Researcher: The binder covers two helices and neighbouring loops on a two-component response regulator protein from Pirellulaceae. It is an antibody Fv, numbered sequentially along each chain.

Target: MQSLHVLVIEDDVDFANTLEMTLRASHHHVTVTHNWLSVMAKLRTDDFDLIVADVETPTGNGLTALEFLNQDDAVAKIEKVFVTGRDDAETMRRCREMNAAYLHKTPRVFAELDEFVRSICNTPARVHA

Starting design: VH: QVQLQESGPGLVAPSQSLSITCTVSGFSLTSSIVNWVRQPPGKGLEWLGMIDDEGDTAYNSALKSRLSISKDNSKSQVFLKMNSLHTDDTARYYCARQPKQGLDYWGQGTTVTVSS VL: DIVLTQSPASLSASVGETVTITCRASGNIDDDLAWYQQKQGKSPQLLVYYASRLEDGVPSRFSGSGSGTQYSLKINSLQPDDFGSYYCQHNFLVSTFGGGTKLEIK

A model of the two together, with the target as the first chain:
Amino acid sequence: MQSLHVLVIEDDVDFANTLEMTLRASHHHVTVTHNWLSVMAKLRTDDFDLIVADVETPTGNGLTALEFLNQDDAVAKIEKVFVTGRDDAETMRRCREMNAAYLHKTPRVFAELDEFVRSICNTPARVHA
Amino acid sequence: QVQLQESGPGLVAPSQSLSITCTVSGFSLTSSIVNWVRQPPGKGLEWLGMIDDEGDTAYNSALKSRLSISKDNSKSQVFLKMNSLHTDDTARYYCARQPKQGLDYWGQGTTVTVSS
Amino acid sequence: DIVLTQSPASLSASVGETVTITCRASGNIDDDLAWYQQKQGKSPQLLVYYASRLEDGVPSRFSGSGSGTQYSLKINSLQPDDFGSYYCQHNFLVSTFGGGTKLEIK
Repeated sequence: MQSLHVLVIEDDVDFANTLEMTLRASHHHVTVTHNWLSVMAKLRTDDFDLIVADVETPTGNGLTALEFLNQDDAVAKIEKVFVTGRDDAETMRRCREMNAAYLHKTPRVFAELDEFVRSICNTPARVHA
Repeated sequence: QVQLQESGPGLVAPSQSLSITCTVSGFSLTSSIVNWVRQPPGKGLEWLGMIDDEGDTAYNSALKSRLSISKDNSKSQVFLKMNSLHTDDTARYYCARQPKQGLDYWGQGTTVTVSS
Repeated sequence: DIVLTQSPASLSASVGETVTITCRASGNIDDDLAWYQQKQGKSPQLLVYYASRLEDGVPSRFSGSGSGTQYSLKINSLQPDDFGSYYCQHNFLVSTFGGGTKLEIK
């Protein structure tokens, strides 16, 4: 199974730790951040295969942040999944428009995330354009 | 209990540098964002910049060339430095904690007067 | 860069009245907006974050509303302790404050 380098943005430290543990148990390389300023810093220095993002963060709405960051083609090519407590139609629509997966924060979300990441690993070449 | 306390020089001459220390307690700088905000006498609030849990910074674009924010996690201290002072930099300077999309705890502020 | 325009700049009202203060953004800010109260000589206090969520310990007579570029802070049944200045703040990586609204006793 392919090992991914995953960037997690989640302000709830306990939830972020559980996301990290779930992904590391499947042998992925995980970098955890808690705000979008840290995300921008990590994106300048490292390469990532997947961003796991919350919508509500202290430094701005995560949908707005990734819509902004996706103006850089290198960031736009990174796979994205939102893990969020929001379940409204507008949130889901914005995820689809940026070609990002959407997972609702339920007790099943960790298993659903692991399943989504497996689907990425089993696709030999992912091309967005 | 969460507290922030600013400590600064009081009076500074024009063209010199300003250094202010924010000492925090009741929370860790390794898990929090701290902002700097100033307020000139009789005027509104002006955001200066912030430093996050990992030490990354962002600044007010109009002031960026003169500002530097740093911290010492082990001392629970955040530092503001501003170079090339003008009399317009006279203000009350605050540090404030940002746990979510708002600044929930503020220091009492420290007044800095820039005058000959 | 987002610019926040508060109105009115000042407002006189009596105890018991209901007032509304507005904050207009120069572009869509997606509810990334907070409201603060500052009493004379004191540090600002957070009232509302994410446009409409009331900070713990803030009386329920305060409420925030709005979306997109138009946001409001409503204060029902003004109390003597509510007089002072009010600021909106947008925070998206960098931050900006509105110009403030001074609320005075009529």

Modeller: All structures and binding effects here are computed predictions, not experimental findings. I label binder residues heavy-chain or light-chain; other numbered residues are the target's. The parent is the best design so far.

Researcher: Would I regret ordering heavy-chain D to S at position 53?

Modeller: Probably; predicted binding gets worse. The aspartate hydrogen-bonds to N35, while serine, perhaps too short, makes no lasting contact. Heavy-chain E54 also loses its salt bridge to K42, and heavy-chain I33 its contact with N35.

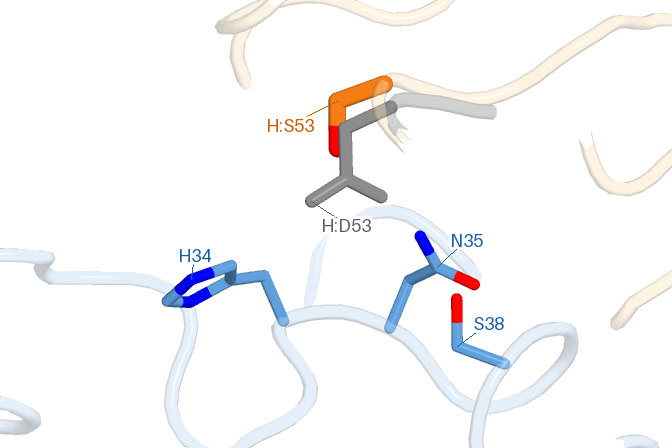
Heavy-chain D to S at position 53, old side chain gray and new orange, with target H34, N35 and S38 in blue. Here and below, any dashes link polar atoms that lie close in one sampled model; some don't hold up in repeat predictions, and the text doesn't count them.

Researcher: How would binding shift with heavy-chain D to L at position 52 and K to R at position 100?

Modeller: It would likely weaken greatly. The aspartate hydrogen-bonds to N35 and S38, and the lysine pairs with D11. The variant cannot be placed reliably on the target, and this step cannot separate the mutations.

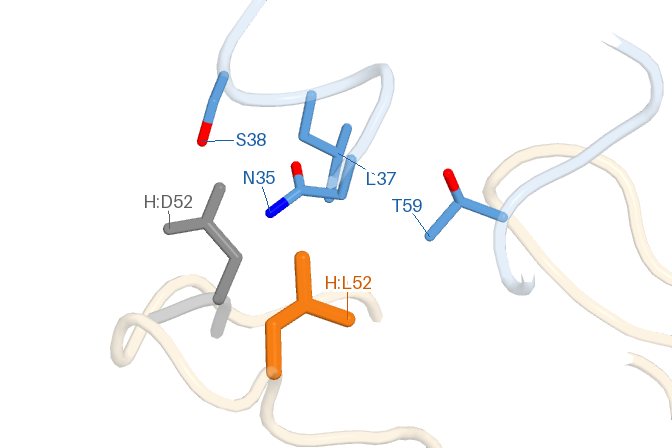
Heavy-chain D to L at position 52, with target N35, L37, S38 and T59.

Researcher: Is heavy-chain Q to L at position 98 an improvement over the parent?

Modeller: Yes, a predicted improvement, and it is carried forward. This CDR-H3 position trades a hydrogen bond to the P58 backbone for packing against that proline, whose nonpolar ring plausibly suits leucine.

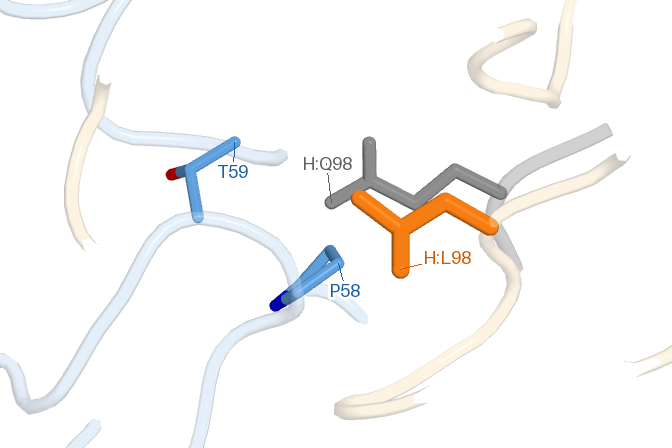
Heavy-chain Q to L at position 98, with target P58 and T59.

Researcher: Does heavy-chain P to I at position 99 give the target a stronger partner?

Modeller: No, an equivalent one is predicted, so the parent stays. Proline only grazes D11 and P58, and isoleucine finds no stable contact, so little seems at stake.

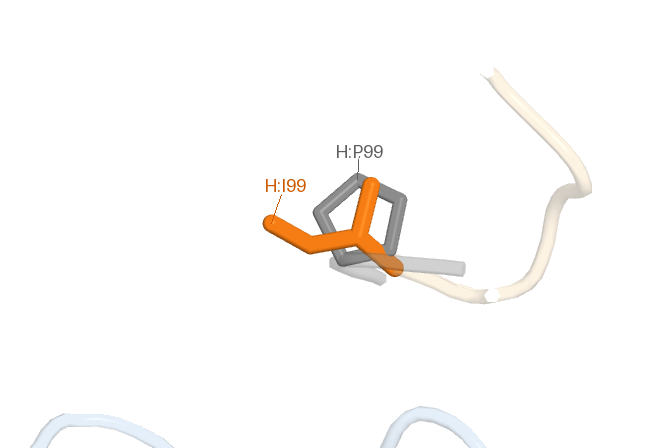
Heavy-chain P to I at position 99, with no target residue near enough to draw.

Researcher: Is light-chain D to G at position 30 going to make binding worse?

Modeller: No, better in the model, and this becomes the parent. Glycine gives up packing on N61, a hydrogen bond to T64 and a salt bridge to R94, but light-chain D31 gains a salt bridge to R86. Glycine's flexibility may let CDR-L1 settle more favorably.

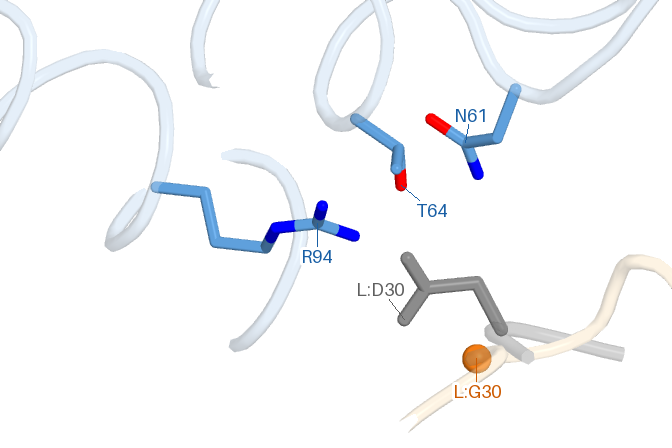
Light-chain D to G at position 30, with target N61, T64 and R94.

Researcher: What is the effect of heavy-chain E to D at position 54?

Modeller: Neutral, as modelled, so glutamate stays. The shorter acid exchanges the K42 salt bridge for a hydrogen bond to S38. That bond and gains elsewhere, including light-chain F92 against F68, may compensate.

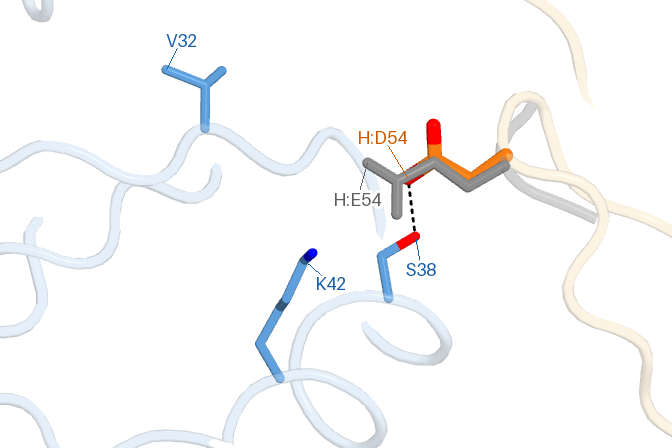
Heavy-chain E to D at position 54, with target V32, S38 and K42.

Researcher: Would I regret ordering heavy-chain Q to N at position 101 with light-chain N to I at position 91?

Modeller: No, predicted binding improves, and both are kept. The heavy-chain glutamine only skims the loop from T57 to N61, whereas asparagine hydrogen-bonds to the P58 backbone. Light-chain position 91 gives up its own bond to that backbone, leaving isoleucine in faint contact. The bond effectively changes chains, but neither mutation can be credited alone.

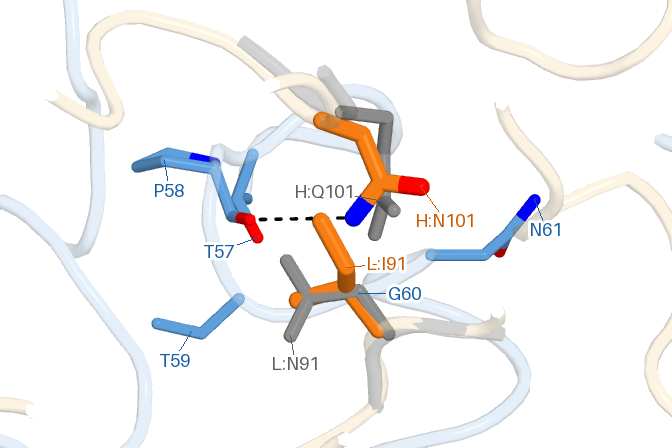
Heavy-chain Q to N at position 101 and light-chain N to I at position 91, with target T57 through N61.

Researcher: How would binding shift with heavy-chain I to T at position 33?

Modeller: It would likely weaken. Isoleucine in CDR-H1 rests against both N35 and P58; the smaller, more polar threonine just brushes N35. Nonpolar bulk seems useful here, though light-chain contacts also rearrange.

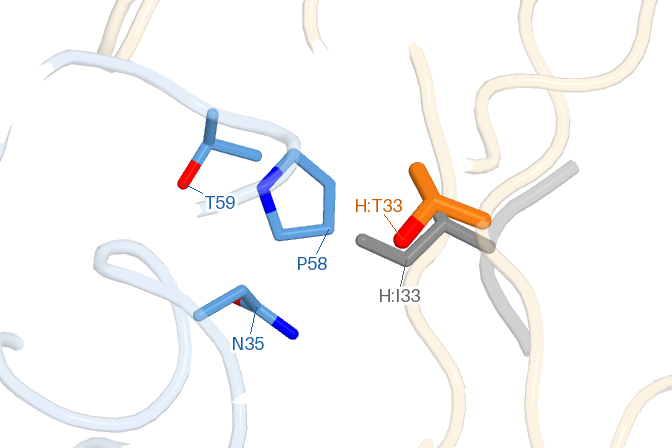
Heavy-chain I to T at position 33, with target N35, P58 and T59.

Researcher: Is light-chain I to V at position 91 an improvement?

Modeller: No, it is predicted to be on par, and isoleucine stays. Both make only glancing contact with P58, T59 and G60. Light-chain L93 loses its backbone hydrogen bond to T59 without evident cost.

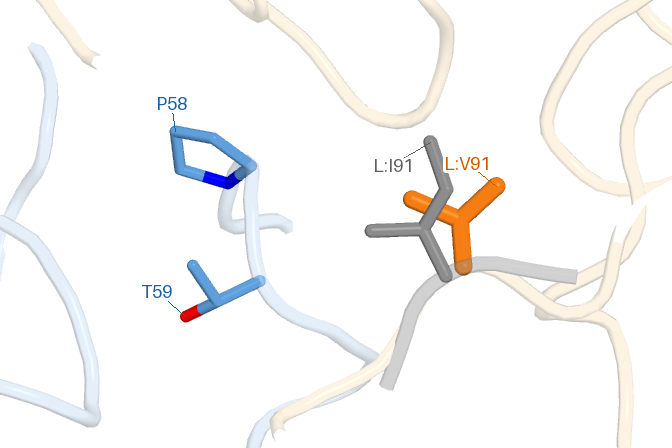
Light-chain I to V at position 91, with target P58 and T59.

Researcher: Does heavy-chain D to L at position 52 with light-chain L to K at position 93 make a stronger partner?

Modeller: No, a far weaker one is predicted. Heavy-chain L52 still lies against N35 and L37 but cannot hydrogen-bond to N35 and S38. Light-chain K93 keeps M40 and gains L37, but loses W36 and F68 and brings charge to a hydrophobic patch. Both steps with heavy-chain L52 fare very poorly, which casts suspicion on it without isolating it.

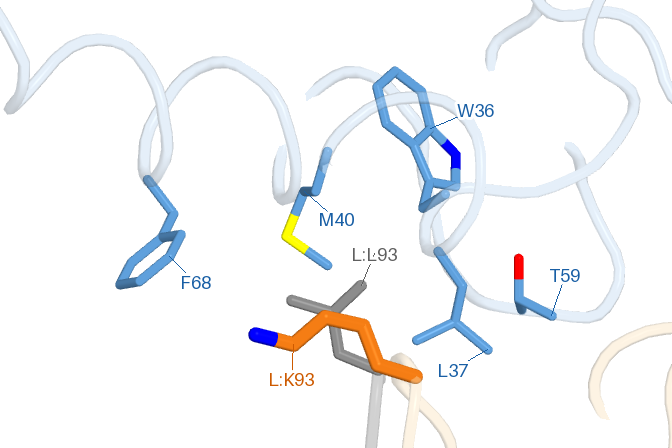
Light-chain L to K at position 93, with target W36, L37, M40, T59 and F68.

Researcher: Is heavy-chain D to L at position 53 going to make binding worse?

Modeller: Yes, worse in the model. Leucine leans on H34, but the N35 hydrogen bond disappears, as does the bridge from heavy-chain E54 to K42. Serine loses the same two, suggesting that aspartate both engages N35 and helps position CDR-H2.

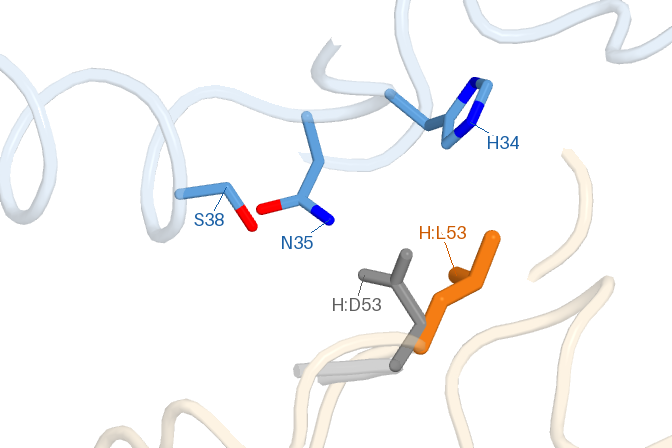
Heavy-chain D to L at position 53, with target H34, N35 and S38.

Researcher: What is the effect of light-chain D to N at position 32?

Modeller: Negative, by prediction. Asparagine keeps the G60 contact and the hydrogen bond to the N61 backbone, but no longer packs against N61. The missing charge may matter; so small a contact change does not fully explain the result.

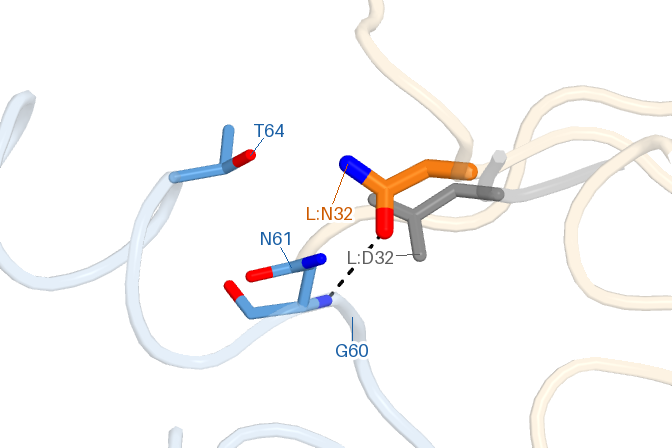
Light-chain D to N at position 32, with target G60, N61 and T64.

Researcher: Would I regret ordering heavy-chain P to K at position 99 with N to W at position 101?

Modeller: Not really; predicted binding is about unchanged, and the parent stays. Lysine, replacing a marginal proline, holds no contact. Tryptophan lies against E56 and T57 and bonds to the backbone of T57 instead of P58. Losses may offset the gains: heavy-chain L98 leaves P58, and light-chain D31 loses R86.

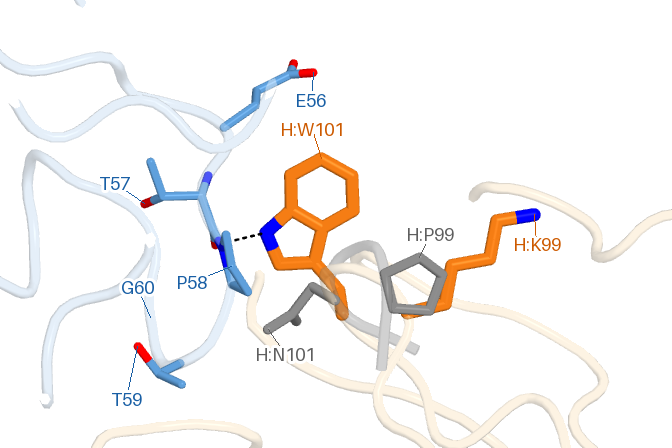
Heavy-chain P to K at position 99 and N to W at position 101, with target E56 through G60.

Researcher: How would binding shift with heavy-chain S to A at position 32 and light-chain I to V at position 91?

Modeller: It would probably not shift, and neither is kept. Neither serine nor alanine steadily engages the target, and valine again skims the same loop as isoleucine.

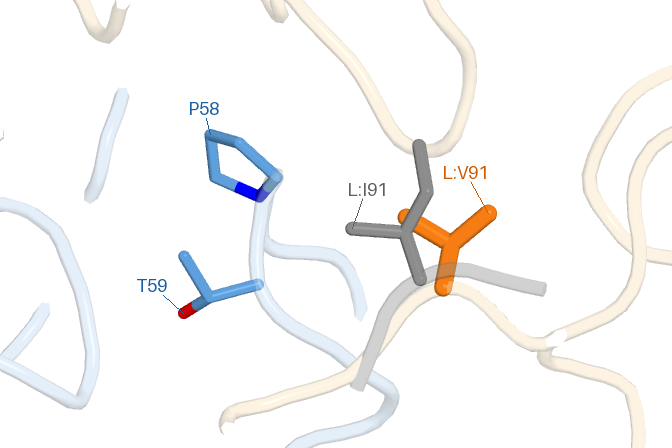
Light-chain I to V at position 91, with target P58 and T59.

Researcher: Is heavy-chain D to R at position 56 with light-chain D to S at position 32 an improvement?

Modeller: No, the model shows a large setback. The heavy-chain aspartate sits against L37; arginine instead meets A41 and hydrogen-bonds to S38, bringing positive charge near K42. Serine keeps the bond to the N61 backbone but loses packing against G60 and N61. Repulsion, lost packing or both could be responsible.

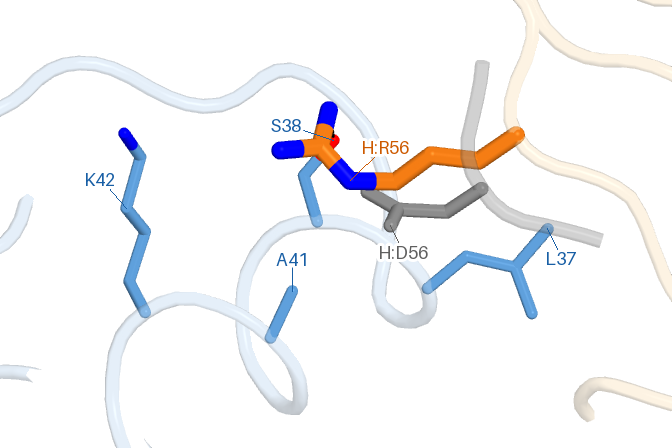
Heavy-chain D to R at position 56, with target L37, S38, A41 and K42.

Researcher: Which design is best overall?

Modeller: The one combining heavy-chain Q to L at position 98 and Q to N at position 101 with light-chain D to G at position 30 and N to I at position 91. It is predicted to bind far better than the start, with a confidently modelled interface.

Final design: VH: QVQLQESGPGLVAPSQSLSITCTVSGFSLTSSIVNWVRQPPGKGLEWLGMIDDEGDTAYNSALKSRLSISKDNSKSQVFLKMNSLHTDDTARYYCARLPKNGLDYWGQGTTVTVSS VL: DIVLTQSPASLSASVGETVTITCRASGNIGDDLAWYQQKQGKSPQLLVYYASRLEDGVPSRFSGSGSGTQYSLKINSLQPDDFGSYYCQHIFLVSTFGGGTKLEIK

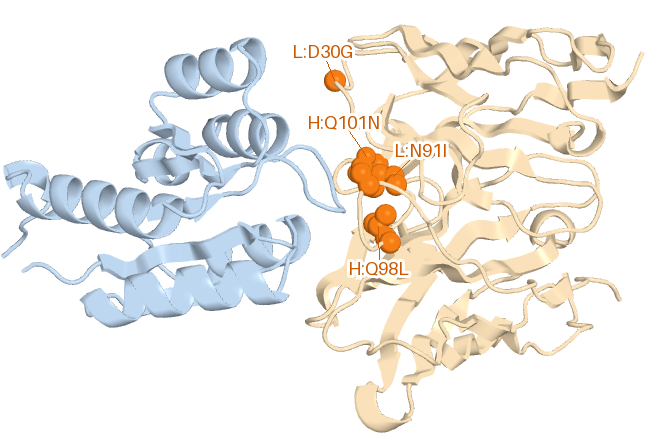
The final complex, target pale blue and binder pale orange, with side chains that differ from the start as orange spheres.

Researcher: What does this target want from a binder?

Modeller: Around N35 and S38, the predictions favor hydrogen-bonding aspartates at heavy-chain positions 52 and 53. Against P58 they favor nonpolar heavy-chain I33 and L98, along with the pairing of heavy-chain N101, which bonds to the backbone, and light-chain isoleucine or valine at position 91. Near N61 and R86 they favor flexible light-chain G30 beside acidic light-chain D31 and D32. Light-chain F92 and L93 cover the hydrophobic patch of W36, M40 and F68, though neither is tested alone.

The predictions argue against serine or leucine at heavy-chain position 53, threonine at heavy-chain position 33, and removing the acid at light-chain position 32. Less certainly, since these come from paired mutations, they discourage leucine at heavy-chain position 52 and positive charge near K42 or on the hydrophobic patch.